Mutating an antibody Fv against a DUF2188 protein

The target was a DUF2188 domain-containing protein from Oxalobacteraceae: MHAYIVKTGDGYLYPFADDVSLTDKEDQAGHFLSMDEAHRVAQGRGYREGSYEVLAVEVDERRLIRQ

The starting Fv, with heavy (HC) and light (LC) chains each numbered sequentially, was: VH: QVQLVQSGAEVKKPGASVKVSCKAFGYTFTDSFMHWVRQAPGQGLEWVGWINTDKGKTRYAQKFQGRVTMTRDTSISTAYMELSRLRSDDTAVYYCARIHDPSLWGFDSWGQGTMVTVSS VL: DIQMTQSPSSVSASVGDRVTIACQASQYIYGFLNWYQQRPGKAPQLLIYKASNLLSGVPSRFSGSGSGTDFTLTINSLQPEDFATYYCQQMFGSPATFGGGTKLEIK

The predicted pose of the binder on its target:
């Protein structure tokens, strides 16, 4: 099962509505359900096309379905 | 079980400072940012800021910029929020909270709250 | 900032009733909308994430719907433990913001 994360030159987009909240820990990166969702949020944070990457990551189904 | 345990209630006079603690149990403290959210009596919720518990970097809501300082001590898994130059409208319950599951995009763990009362 | 407007601010209802609470964003937030439940004297608890997804352990009588700017929380067949204050929160635009709350009281 795949989720998507946003990687910038300064780290990964943290799962909070903040234009500067980045983590250098991939496993703390905010998960998106689609590439489109990831792009929309990154652009909403002010990142331009080409200044970030949307990466697919493999995730534990238990983590995606329950805490 | 994940648990966030906060320090006890405080009564302060205007102009003083308060420092609230939040000790984390049941997870690796440096794996999540710690957030602070407050709630004045009978009012809604207001985000105060976060601290990256691993690196120590902070971000504060503009309303609190210059009056709040967030710190942590990784050796005892404890985050702190200090608010200075207190005034009566700082009277509120202060919560620590975290986002653990990156798929939720929400505060899925909360401390029990610390009541801070500012009165002359 | 994205403002979140909840309505009604309070509602009185009886056990067994169906209640609907609305939340409106001042800007398009897609599905980045959470619902929290706060019982008197307790911390808020995340109830629903990304508009319609129930957290594990949340009773199925709770449901969320909506996308864009208009969202609803519905509680079917109210139980005594459901009398609480409910908050929406957007997680799309910086900074994250909460609605003003809806207090659900027993009639």
């Amino acid at each position: 099962m795949h989720a998507y994360i946003v990687k910038t030159g300064d780290g990964y987009l943290y799962p909070f509505a903040d234009d500067v909240s980045l983590t250098d820990k991939e496993d703390q990166a905010g998960h998106f359900l689609s590439m489109d969702e990831a792009h929309r949020v990154a652009q909403g944070r002010g990142y331009r096309e080409g200044s970030y990457e949307v990466l697919a990551v493999e995730v534990d189904e238990r983590r995606l379905i329950r805490q | 079980q994940v648990q966030l345990v906060q320090s006890g209630a405080e009564v302060k006079k205007p102009g003083a400072s308060v420092k609230v603690s939040c000790k984390a149990f049941g997870y690796t403290f440096t794996d999540s940012f710690m957030h602070w959210v407050r709630q004045a009596p009978g009012q809604g919720l207001e985000w105060v800021g976060w601290i990256n518990t691993d690196k120590g970097k902070t971000r504060y809501a503009q309303k609190f910029q210059g009056r709040v300082t967030m710190t942590r001590d990784t050796s005892i898994s404890t985050a702190y929020m200090e608010l200075s130059r207190l005034r009566s409208d700082d009277t509120a319950v202060y919560y620590c909270a975290r986002i653990h599951d990156p798929s939720l995009w929400g505060f899925d763990s909360w401390g029990q709250g610390t009541m801070v009362t500012v009165s002359s | 900032d994205i403002q979140m407007t909840q309505s009604p601010s309070s509602v009185s209802a009886s056990v067994g009733d169906r209640v609907t609470i609305a939340c409106q964003a001042s800007q398009y937030i897609y599905g980045f909308l959470n619902w929290y439940q706060q019982r008197p004297g307790k911390a808020p608890q995340l109830l629903i994430y990304k508009a319609s997804n129930l957290l594990s352990g949340v009773p199925s009588r709770f449901s969320g719907s909506g996308s864009g700017t208009d969202f609803t929380l519905t509680i079917n067949s109210l139980q005594p433990e459901d009398f609480a204050t409910y908050y929406c929160q957007q997680m799309f635009g910086s900074p994250a913001t909460f609605g003003g709350g809806t207090k659900l009281e027993i009639k």

All structures and binding effects here were inferred by computation, not measured.

The first mutant changed LC S to T at position 94 and A to V at 96. It came out far behind in the prediction. LC S94 and A96 had lain against target D18 and F16 and hydrogen-bonded to that loop's backbone. No reliable pose emerged, perhaps because branched side chains crowded this close approach.

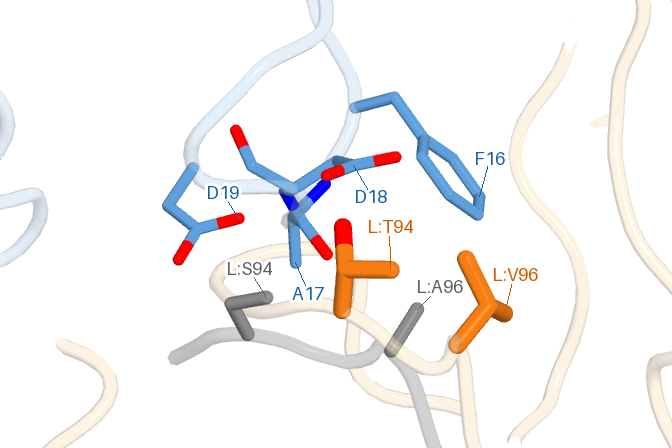
LC S94T and A96V overlaid on the earlier pose by target F16 to D19, with old side chains gray, new ones orange and target residues blue. These views use one predicted model apiece and draw its polar contacts as dashes; only those that persist from model to model count as bonds in the text.

With HC T to L at position 30, R to I at 59 and I to R at 99, computed binding went down. HC T30 had hydrogen-bonded to target K25, R59 had paired with target D18 and D19, and I99 had touched target P15 and F16. The new contacts were uncertain, but removing charge near acids and adding it near rings were plausible costs.

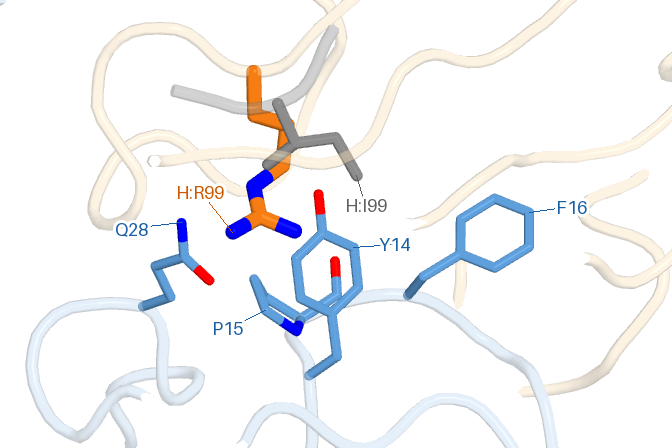
HC I99R overlaid on the earlier pose by target P15 and F16.

Changing HC R to K at position 59, S to W at 103 and W to F at 105 proved inferior by the score, leaving the pose unsettled. HC W105 had nestled among target P15, F16, G30 and F32, hydrogen-bonding to the H31 backbone. Phenylalanine lacks that donor, though either accompanying mutation could also have hurt.

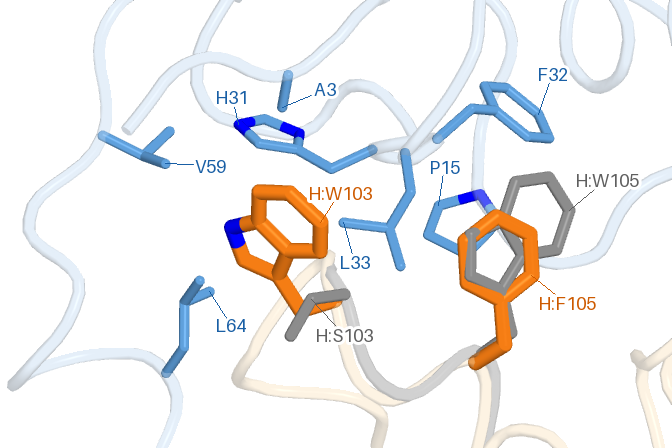
HC W105F and S103W near target P15, H31 and F32.

The next mutant combined HC W to L at position 105, HC D to Q at 108 and LC M to W at 91. Computed binding went down sharply, with no dependable pose. HC W105 and LC M91 had both touched target F16, so shrinking one and enlarging the other may have distorted its pocket.

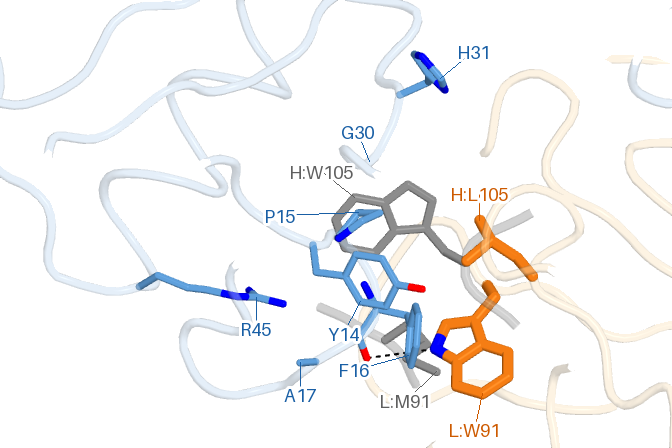
HC W105L and LC M91W near target F16 and H31.

HC H to L at position 35 with D to E at 54 came out behind. HC H35 had contacted target F16, while D54 had paired with target K25 close to acidic D24. Glutamate kept the charge, and without a trustworthy pose the cause remained unclear.

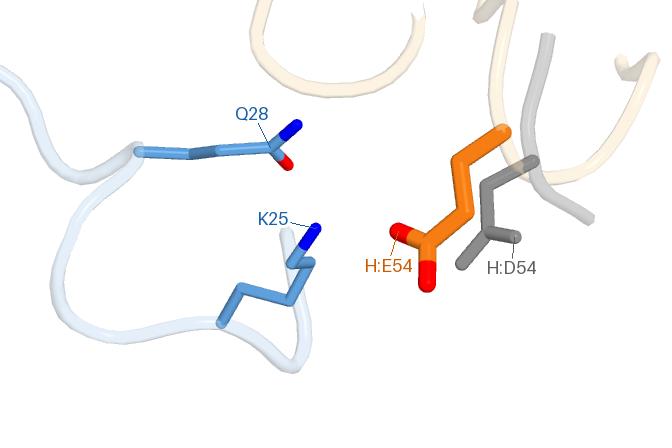
HC D54E near target K25 and Q28.

With LC S to V at position 56 and F to D at 92, computed binding went up. LC V56 packed against target I65, where serine had made no steady contact. LC D92 traded contacts with target V41 and R45 for a salt bridge to R40. Either gain may have offset HC D31 losing its bonds to target K25 and Q28. This became the best design so far.

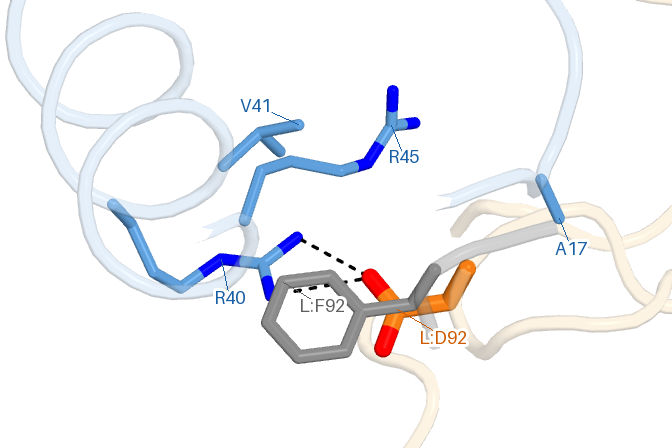
LC F92D near target R40, V41 and R45.

On that background, HC D to S at position 31, LC M to G at 91 and LC D to F at 92 came out far behind. The replaced residues had met target Q28, F16 and R40, respectively. The mutant could not be placed reliably; losing the new salt bridge and the methionine's packing were likely penalties.

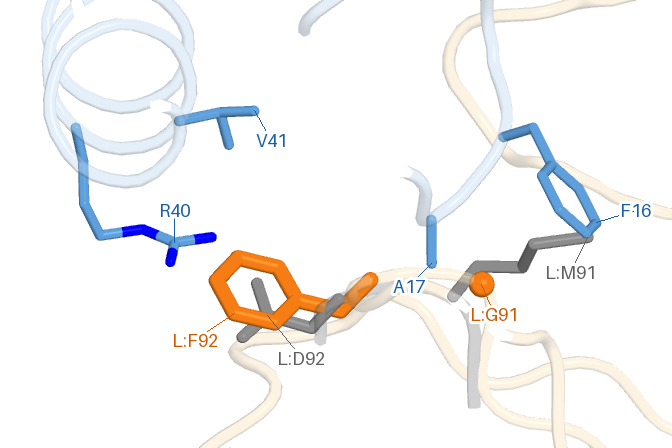
LC D92F and M91G overlaid on the earlier pose by target F16 and R40.

HC D to G at position 101 with L to I at 104 was far inferior by the score, its pose uncertain. HC D101 had only grazed target R63 and HC L104 had no steady partner, so contacts did not explain the drop.

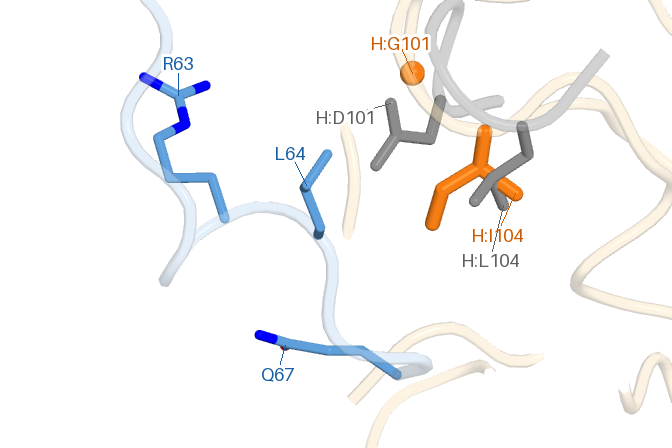
HC D101G and L104I near target R63 and L64.

After LC Y to F at position 30 and V to S at 56, computed binding went down steeply. The tyrosine had rested on target R40 and the valine on target I65. Losing the tyrosine's hydroxyl or the valine's nonpolar contact may have mattered, but no clear pose distinguished them.

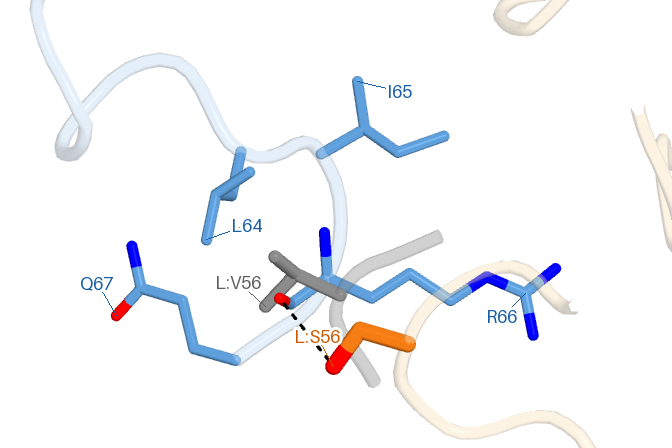
LC V56S near target L64, I65 and R66.

HC R to Y at position 59 with P to Y at 102 fell far behind in the prediction. The arginine had paired with target D18, and the proline had met target H31 backbone to backbone. The new arrangement was unresolved; tyrosines removed a charge and possibly altered the loop's shape.

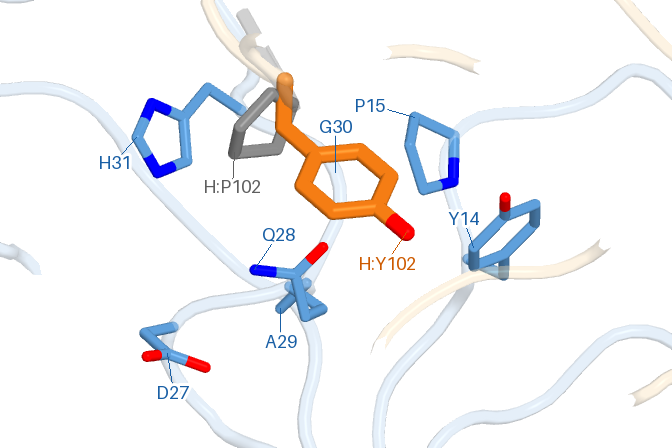
HC P102Y overlaid on the earlier pose by target Q28 and H31.

A mutant with LC M to A at position 91 and G to D at 93 was much inferior by the score and lacked a convincing pose. Alanine probably could not reach target F16 as methionine had, while aspartate may have been repelled by target D18 and D19.

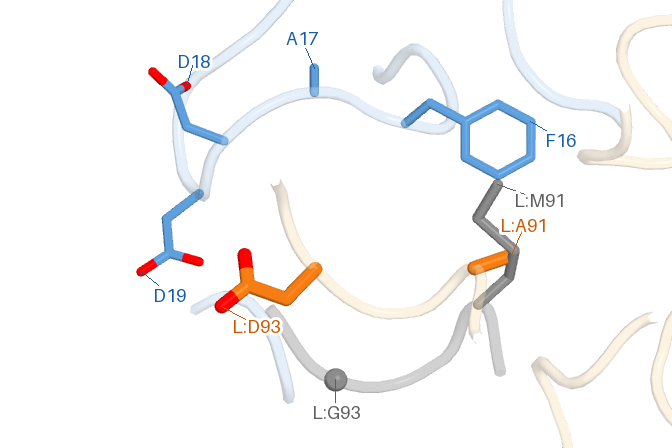
LC M91A and G93D near target F16 to D19.

HC D to E at position 101, HC S to Y at 109 and LC G to S at 31 together came out ahead. Where aspartate had merely brushed target R63, the longer glutamate formed a salt bridge and also touched target L64. HC Y109 gained packing and a hydrogen bond with target Q67, while LC 31 still had no steady partner. Elsewhere, HC S103 and L104 met target L64, and LC Q37 bonded to target R66. Fuller engagement of the target's tail probably helped, and all three mutations were kept.

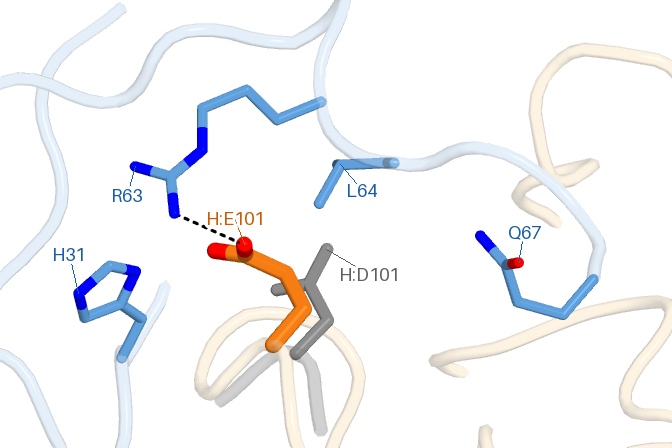
HC D101E near target R63 and L64.

With HC F to Y at position 33 and K to I at 55, computed binding fell far below that of the best design so far. The phenylalanine had lain against target Y14 and S21, and the lysine had paired with target D24. No pose was dependable, but isoleucine could not supply that salt bridge.

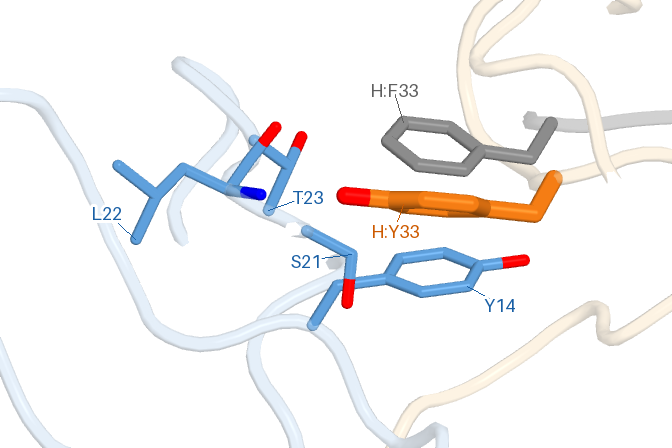
HC F33Y overlaid on the earlier pose by target Y14, S21 and L22.

Combining HC T to Y at position 30, HC F to Y at 33 and LC Y to D at 30 proved superior by the score. HC Y33 kept the ring's contacts and reached target L22, hydrogen-bonding to its backbone, which suggested that losing HC K55 had driven the preceding drop. LC D30 added a salt bridge to the existing packing against target R40, despite nearby acidic E37. HC Y30 made no steady contact. Some contacts shifted elsewhere, and no mutation could take sole credit. All three were carried forward.

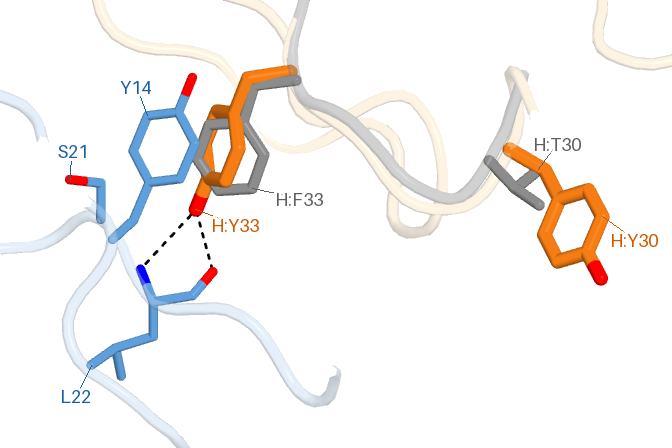
HC F33Y and T30Y with target Y14, S21 and L22.

HC D to L at position 108, LC L to G at 55 and LC D to I at 92 sent computed binding far down, leaving the pose in doubt. LC L55 had packed against target I65 and R66, and LC D92 had paired with target R40. The replacements presumably forfeited both interactions.

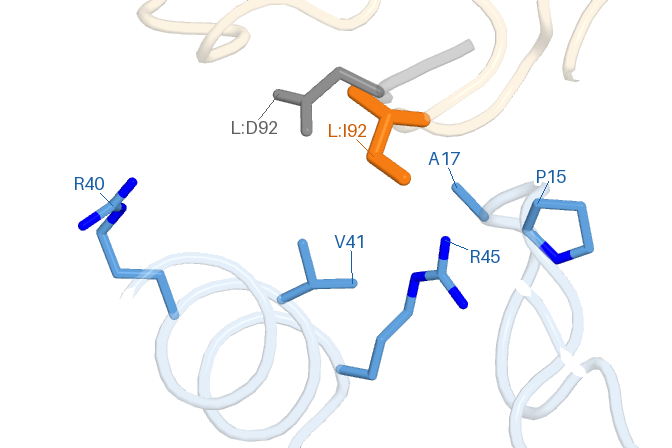
LC D92I near target R40 and V41.

HC S to Y at position 103 with W to F at 105 came out far behind. Both original residues had hydrogen-bonded to target H31. New contacts could not be assigned, but this site again seemed to prefer a small residue alongside tryptophan.

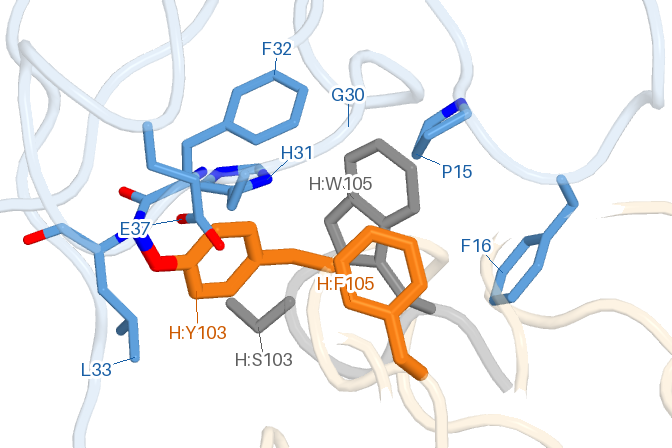
HC W105F and S103Y near target F16, H31 and F32.

HC W to N at position 105, HC F to T at 107 and LC G to I at 93 were far inferior by the score, with no credible pose. Both HC rings had pressed against target F16, and smaller polar side chains probably left it poorly enclosed.

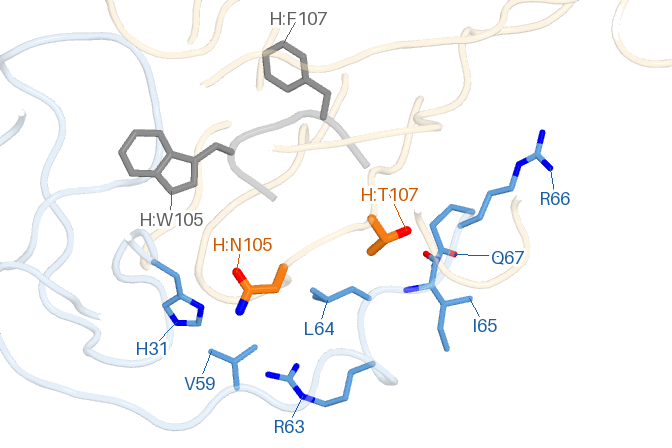
HC W105N and F107T overlaid on the earlier pose with target H31, R63 and L64.

The best design overall carried HC Y30, Y33, E101 and Y109 with LC D30, S31, V56 and D92. It had a confidently modelled interface and came out far ahead of the start in the prediction: VH: QVQLVQSGAEVKKPGASVKVSCKAFGYTFYDSYMHWVRQAPGQGLEWVGWINTDKGKTRYAQKFQGRVTMTRDTSISTAYMELSRLRSDDTAVYYCARIHEPSLWGFDYWGQGTMVTVSS VL: DIQMTQSPSSVSASVGDRVTIACQASQYIDSFLNWYQQRPGKAPQLLIYKASNLLVGVPSRFSGSGSGTDFTLTINSLQPEDFATYYCQQMDGSPATFGGGTKLEIK

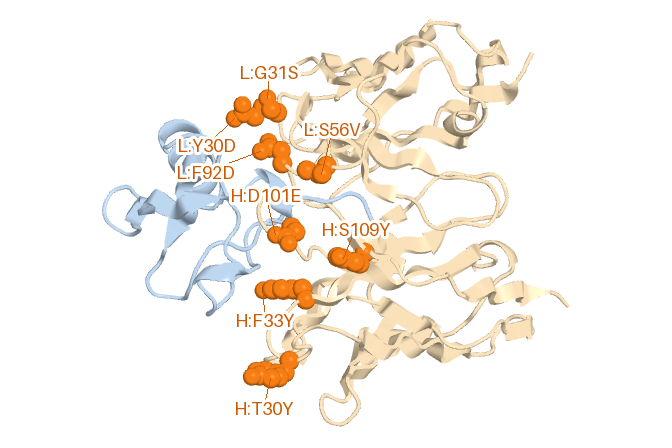
The final complex, with the target pale blue, the binder pale orange and mutated side chains as orange spheres.

The predictions favored a largely aromatic and nonpolar enclosure for target F16, built from HC H35, W47, W50, I99, W105 and F107 with LC M91 and A96. Around it they favored complementary charges: bases at HC 55 and 59 for target D24 and the D18/D19 pair, acids at LC 30 and 92 for target R40, and glutamate at HC 101 for target R63. HC P102, S103 and W105 held target H31, tyrosines at HC 33 and 109 bonded to target L22 and Q67, and nonpolar LC L55 and V56 met the tail around target I65.

Because mutations always came in groups, individual preferences remained inferences. The predictions argued against shrinking or charging the F16 enclosure, adding bulk at LC 93, 94 and 96 or HC 102 and 103, and replacing the surrounding salt bridges with nonpolar side chains.